The target, an SH3b domain-containing protein from Actinomycetes: MRVSTTLRARAGLAAAAAAALTGLFAGAGTAEAAGSHISSDSGGANLRTCANTGCTSLGYLSNGTGVSMVCWVDSQWVYPPNSDYASNRWFKVNSYKGQGYVHSSLVANQTSVGHC

The starting design, a 71-residue minibinder: QINFENFKPKSYEVNGLKLYFYRKDGKPRLAVPPEDGSPIQLFDSAEELEEKAKTNPLAKKAYEAVKELAQ

This is the structural model for those sequences.
Amino acid sequence: MRVSTTLRARAGLAAAAAAALTGLFAGAGTAEAAGSHISSDSGGANLRTCANTGCTSLGYLSNGTGVSMVCWVDSQWVYPPNSDYASNRWFKVNSYKGQGYVHSSLVANQTSVGHC
Amino acid sequence: QINFENFKPKSYEVNGLKLYFYRKDGKPRLAVPPEDGSPIQLFDSAEELEEKAKTNPLAKKAYEAVKELAQ
């Protein structure tokens, strides 16, 4: 239900999660997904061997799948509807399926990372 | 007054800041990917950009860049 506002805020409002921290879980201390994760209008992202939609997919990561952002590279442009926003930025990420590349628009709760 | 309709859907660069104008759901929008690797900022309208520029330094840089392009 927070799709539109979350997408708008994910880059600039990572701290907005603090407003939703009621702390009533009493356990894990997680009010939301703790880190970067796959989130796209299409339901997921291919984890690719290079920063290009033509590169081999190592597997599909569904929405909500946690990833660790490693670095960024500017490569192939992808535009809506093939991406959630226009960008030539891609992230190298670690995931449960290994390390690979995903288009920047498919990653929510982005963190600051260096250039690859 | 900034109007996102006045920009073609492509990338621009002003003073080292990249600005990606695009259309989604029939509306013009802006994505700003900072060169320092911090999270990408999204603005769904010129009104949102102008409002956020009051308190967010990157949004302020983007707003000034868009104004420069509009000249």

The site consisted mostly of target loops, offering the aromatic rings of W77 and Y85, the acids D41 and D84, and a stretch from Q110 to V113. Target strands added the charges of D74 and R89. The binder met this surface with its own strands and loops. All structures here were predicted, and each effect reflects a model's rating of the interface rather than a measurement.

## Mutant 1: positions 11 and 33

The first mutant combined S to L at position 11 with P to A at position 33. The loop serine lay against target W77, and the strand proline grazed target R89. Computed binding went up, making this the best design so far. Both new residues kept those partners, while binder Y20 gained target A86 and binder K18 drew near the like-charged target R89. Leucine may cover a tryptophan ring better, but neither mutation was tested alone.

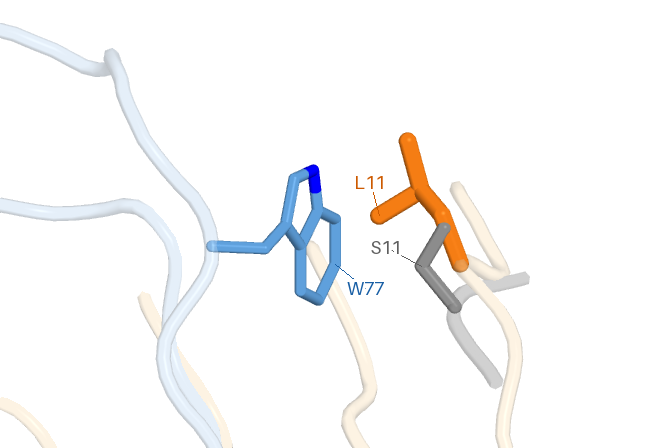
S to L at position 11, with the old side chain in gray, the new one in orange and target W77 in blue. In every panel, a dashed line is a polar contact in that particular model; the discussion ignores those that don't recur across predictions.

## Mutant 2: position 35

E to D at position 35 shortened a loop acid that brushed target W72 and R89. The predicted effect was about neutral, and the mutation was set aside. Aspartate made the same faint contacts.

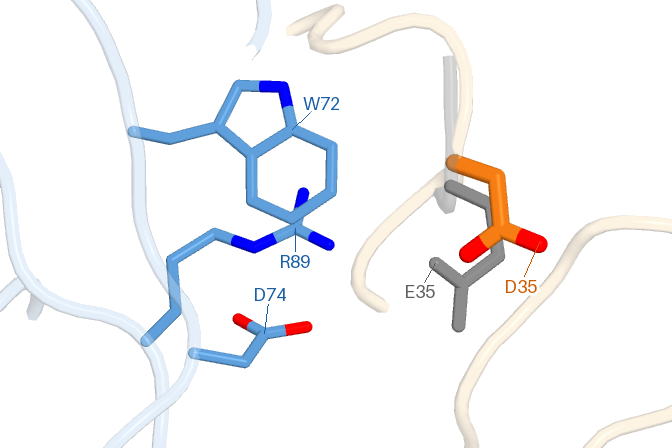
E to D at position 35, beside target W72, D74 and R89.

## Mutant 3: positions 35 and 44

E to K at position 35 reversed the charge near target W72 and R89, while D to F at position 44 replaced a loop residue with no stable partner. The calculation strongly disfavored the pair. The binder shifted, its K35 grazed only target W72, and its K24 stopped resting on target D84. Repulsion from target R89 is plausible, though either mutation could be responsible.

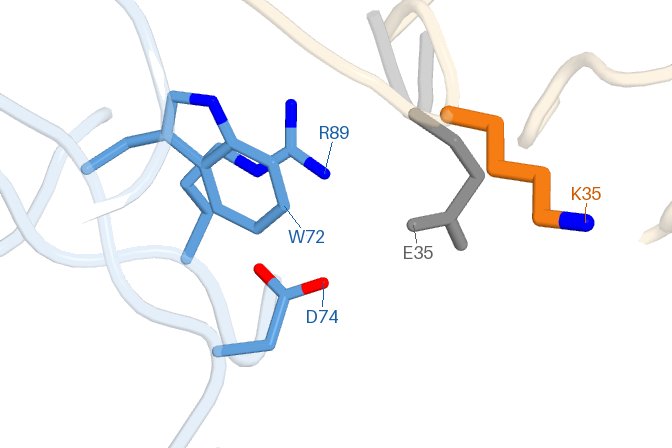
E to K at position 35, with target W72, D74 and R89.

## Mutant 4: position 44

D to M at position 44 changed that unpartnered aspartate alone. Computed binding fell sharply. Methionine found no lasting contact either, and binder K24 again lost its packing with target D84. These contacts hardly explain so large a drop.

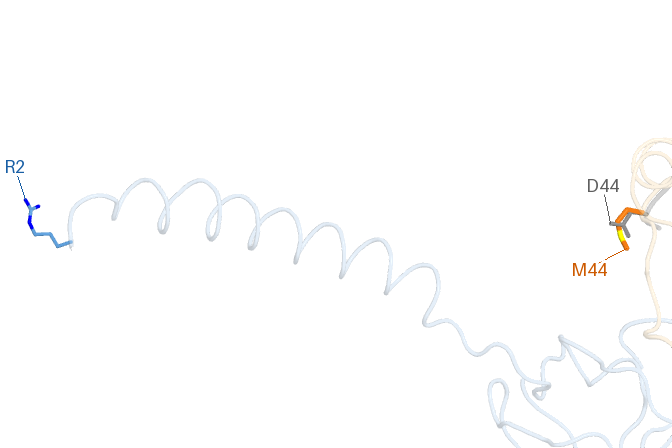
D to M at position 44, with target R2.

## Mutant 5: positions 22 and 34

Y to W at position 22 came with P to V at position 34. The tyrosine nestled against target P80, Y85 and A86, and the proline's backbone hydrogen-bonded to target R89. This mutant underperformed badly in silico. Valine preserved the backbone bond, but tryptophan kept only target Y85, and the binder moved. The larger ring may have fitted poorly, although valine's share is unknown.

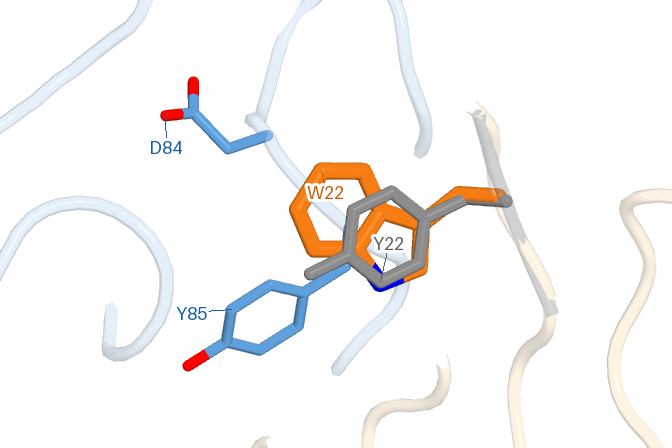
Y to W at position 22 near target D84 and Y85, with the old binder laid onto the new pose.

## Mutant 6: position 42

L to K at position 42 altered a strand residue resting on target Y85. The predicted effect was negative. Lysine still reached the ring, but the binder shifted and its K24 lost packing with target D84. A charged chain probably suits this aromatic surface less than a branched, nonpolar one.

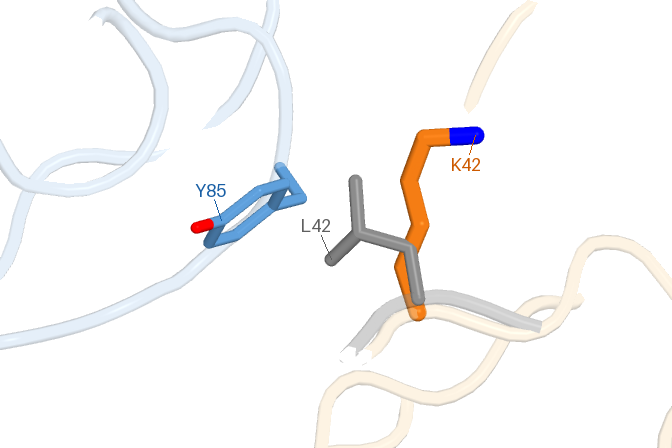
L to K at position 42 beside target Y85, with the old binder laid onto the new pose.

## Mutant 7: position 48

E to R at position 48 flipped the charge of a helix residue with no consistent target contact. Computed binding went down. Arginine gained no partner, yet the pose changed: binder Y20 traded target S87 and N88 for Y79, and binder A31 left target Y85. The effect was presumably indirect.

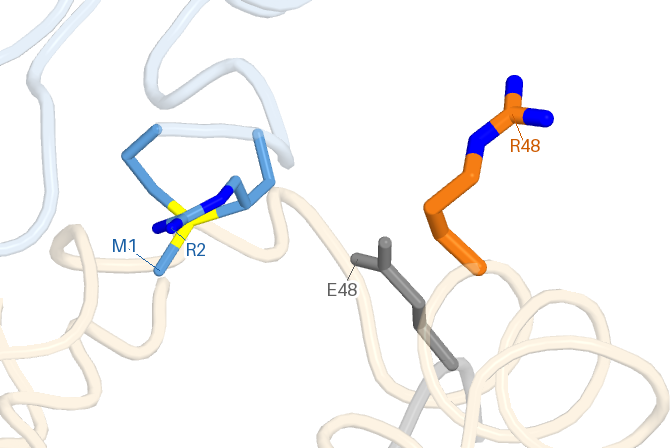
E to R at position 48, with target M1 and R2.

## Mutant 8: position 24

K to N at position 24 replaced a lysine that formed a salt bridge with target D41, leaned on target D84 and hydrogen-bonded to its backbone. The mutant was disfavored by the calculation. Asparagine merely skimmed target D84, probably lacking both the reach and the charge for this acidic patch.

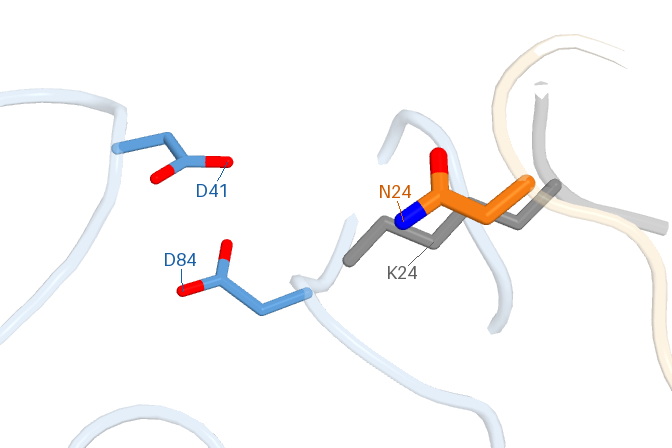
K to N at position 24, with target D41 and D84.

## Mutant 9: position 36

D to L at position 36 changed a loop residue in light contact with target W72 and V113. The predicted effect was strongly negative. Leucine held no contact, binder G37 lost its backbone hydrogen bond to target V113, and binder P39 left target T111. Aspartate often stabilizes turns, so it may have shaped the loop for its neighbors.

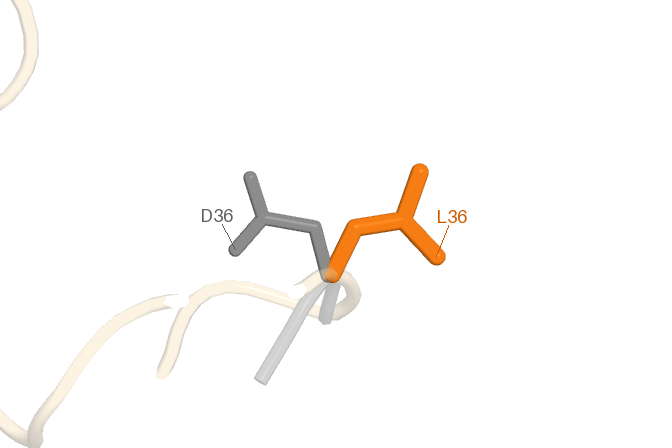
D to L at position 36, with no target residue near enough to draw.

## Mutant 10: position 22

Y to F at position 22 removed the hydroxyl from the ring lying against target P80, Y85 and A86. It underperformed in silico. Phenylalanine retained those contacts, though binder K24 lost packing with target D84. The hydroxyl seems to matter, but no hydrogen bond to the target explained why.

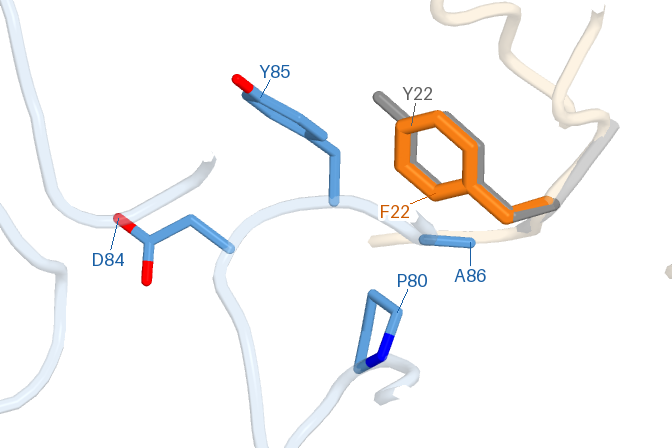
Y to F at position 22, among target P80, D84, Y85 and A86.

## Mutant 11: positions 44 and 52

D to Q at position 44, in a loop, accompanied K to T at position 52, in a helix. Neither original residue steadily touched the target. Computed binding declined. The replacements also stayed unengaged, and binder A31 lost target Y85. Every mutant lacking binder D44 had now fared worse, hinting at a role for its charge or its influence on loop shape.

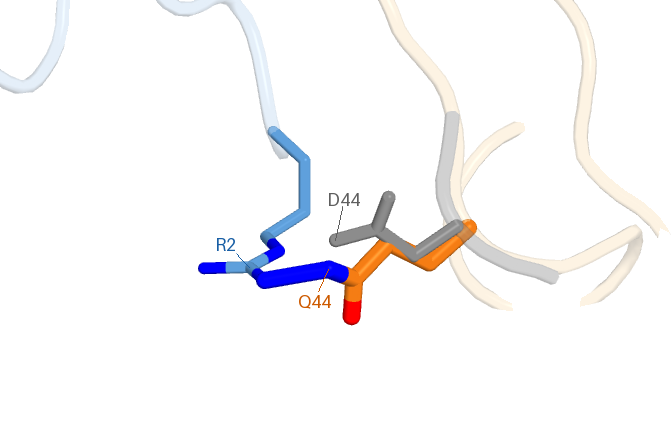
D to Q at position 44, with target R2.

## Mutant 12: position 40

I to V at position 40 trimmed a loop residue that sat against target Y85 and R89 and hydrogen-bonded through its backbone to target Q110. The calculation disfavored it heavily. Valine kept target Y85 and Q110 but lost R89, and binder Y20 changed partners. Isoleucine's extra carbon apparently helped it span the space between tyrosine and arginine.

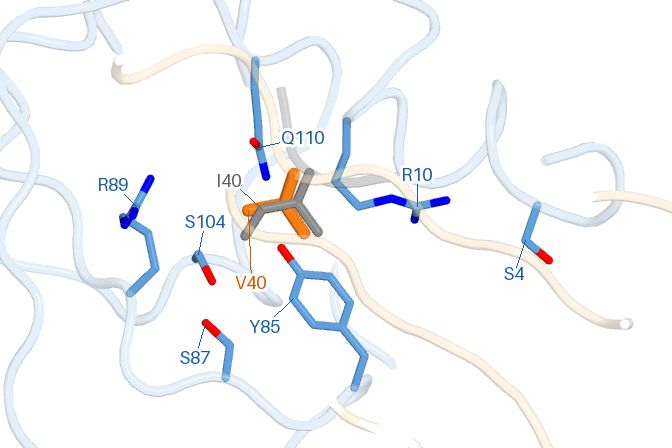
I to V at position 40, with target residues including Y85, R89 and Q110.

## Mutant 13: position 20

Y to G at position 20 removed a strand side chain that covered target W77, A86 and S87 and hydrogen-bonded to target N88. This mutant outperformed in silico and became the best design so far. Glycine only grazed target W77 and A86, but binder L11, A33 and I40 gained packing with target N88, R89 and Q110, respectively. Binder K18 also moved away from target R89.

Removing the ring may have let the surrounding surfaces settle together. Binder K24 lost its hold on target D84 here too, so that loss alone probably did not explain the earlier declines.

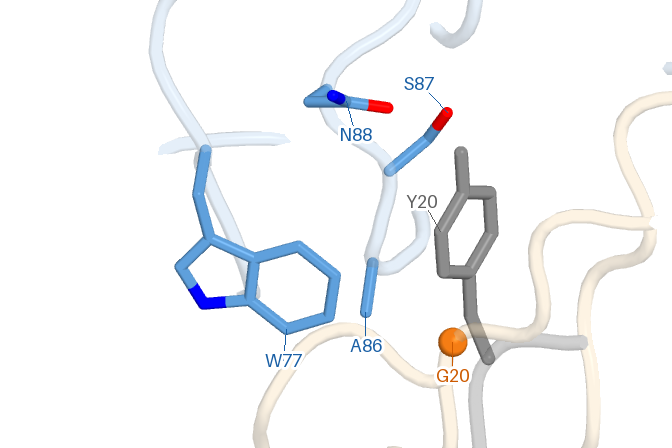
Y to G at position 20, with target W77, A86, S87 and N88.

## Mutant 14: positions 37 and 40

G to F at position 37 was paired with I to D at position 40. The glycine shared a backbone hydrogen bond with target V113, while the isoleucine contacted target Y85, R89 and Q110 and bonded backbone to backbone with target S4. Computed binding dropped steeply.

Phenylalanine lay against target V113 and G114, its backbone now bonding to target S112. Aspartate hydrogen-bonded to target Y85 and S104 but lost target R89 and S4. Burying a charge may have cost more than the new bonds repaid, though losing a flexible glycine could also have hurt.

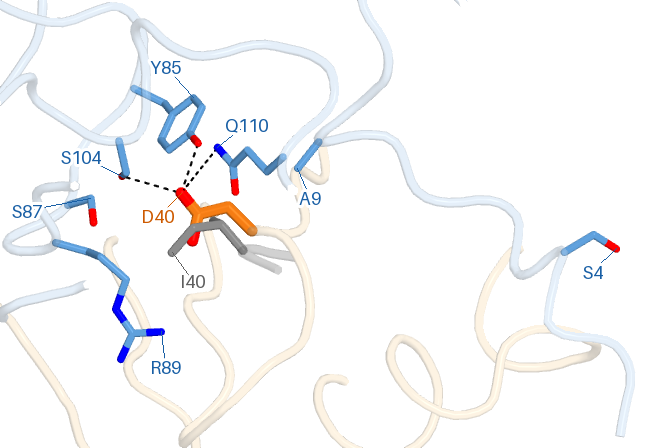
I to D at position 40, with target residues including Y85, R89, S104 and Q110.

## Mutant 15: positions 20 and 22

G to N at position 20 and Y to I at position 22 altered the same strand. Glycine had skimmed target W77 and A86, and tyrosine had rested on target P80, Y85 and A86. The predicted effect was severely negative. The binder could not be placed reliably, leaving no new contacts to interpret. Losing the ring is a plausible cause, but asparagine may have contributed.

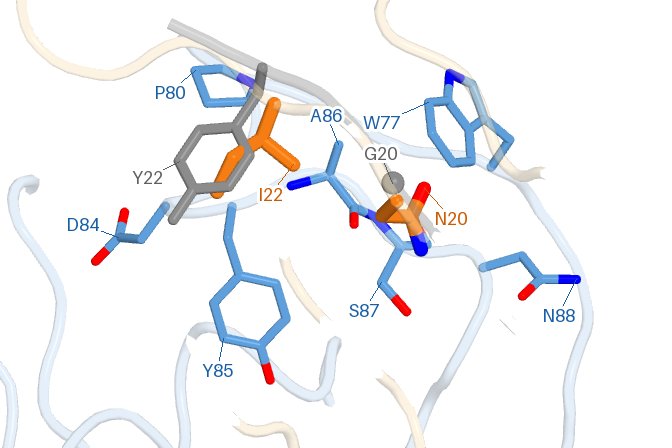
G to N at position 20 and Y to I at position 22, laid onto the earlier design's pose near target W77, P80, Y85 and A86.

## Mutant 16: position 43

F to I at position 43 replaced a strand residue touching target M1. The mutant underperformed in silico. Isoleucine made no lasting target contact. That loss may have mattered, or the ring may have supported the binder's own fold.

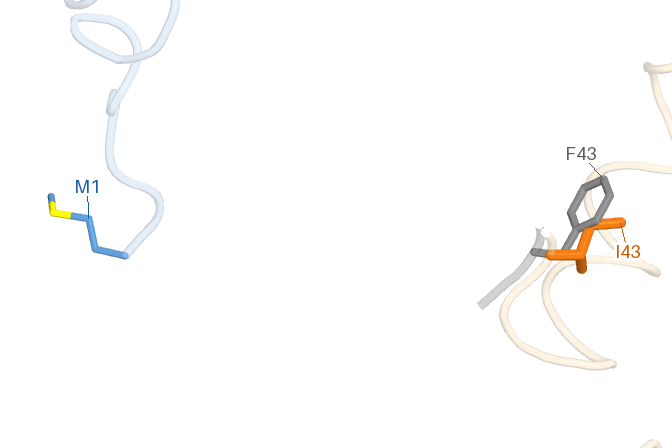
F to I at position 43, with target M1.

## Mutant 17: position 35

E to D at position 35 returned, now alongside binder G20. The glutamate still only brushed target W72 and R89. Computed binding rose, giving a new best design so far. In a shifted pose, aspartate formed a salt bridge with target R89, despite lying near the like-charged target D74. Binder D44 lost a salt bridge it had acquired with target R2. Since this mutation had been neutral earlier, removing binder Y20 probably made the new pairing accessible.

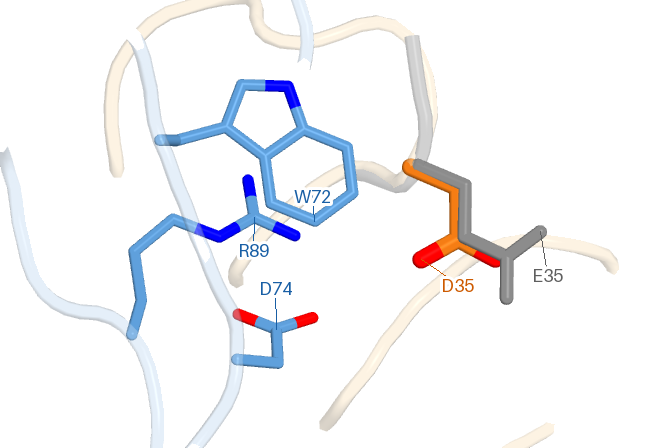
E to D at position 35, with target W72, D74 and R89.

## Mutant 18: positions 11 and 56

L to A at position 11 came with N to D at position 56. The leucine lay against target W77 and N88, while the loop asparagine had no regular partner. The calculation disfavored the combination. Alanine kept target W77 and gained a backbone hydrogen bond to target Y79, but lost target N88. The binder shifted, and its D35 lost the salt bridge to target R89. Leucine's bulk may have steadied the pose, although the still unengaged position 56 was not tested separately.

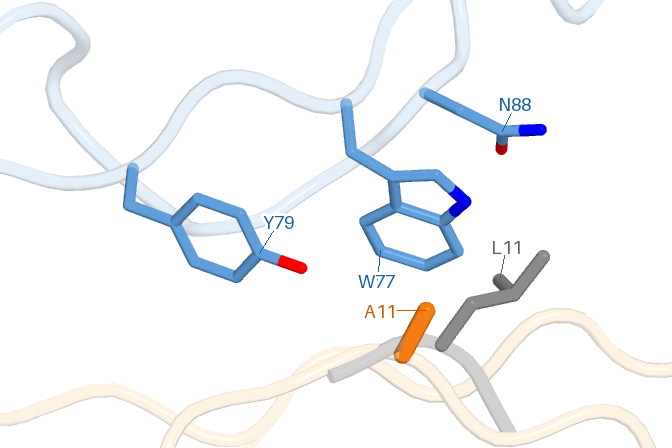
L to A at position 11, with target W77, Y79 and N88.

## The resulting design

The best design overall was mutant 17: QINFENFKPKLYEVNGLKLGFYRKDGKPRLAVAPDDGSPIQLFDSAEELEEKAKTNPLAKKAYEAVKELAQ

It carried S to L at position 11, Y to G at position 20, P to A at position 33 and E to D at position 35. It far outperformed the starting design in silico, and its interface was predicted with confidence.

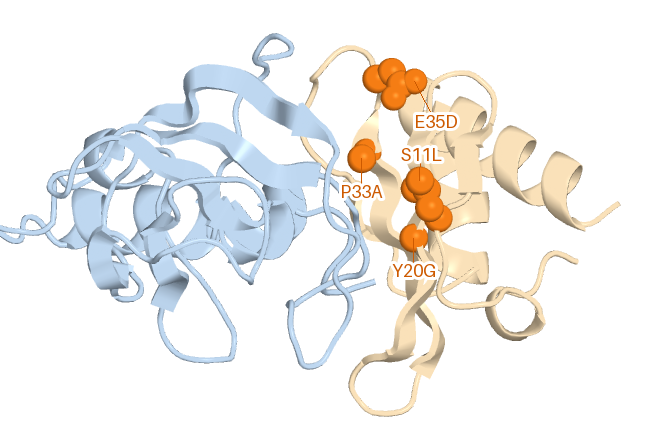
The final complex, with the target in pale blue, the binder in pale orange and side chains that differ from the start as orange spheres.

## What this target wants

The predictions favor closely fitted, largely nonpolar packing around target Y85, supplied by binder Y22, A31, I40 and L42. Even phenylalanine at 22 or valine at 40 was disfavored, as was lysine at 42. Near target W77 and N88, the preferred combination was leucine at binder position 11 with glycine at 20, which also brought binder A33 against target R89.

Around that center, the predictions favor complementary charges: binder K18 with target D74, binder K24 with target D41, and binder D35 with target R89 once position 20 was glycine. The backbones of binder P34, G37 and I40 added hydrogen bonds to target R89, V113 and Q110, while binder P39 rested on target Q110 and T111.

The calculations argue against shortening or charging the central packing residues, neutralizing binder K24, or replacing binder D36, D44 and E48 simply because they make little direct contact.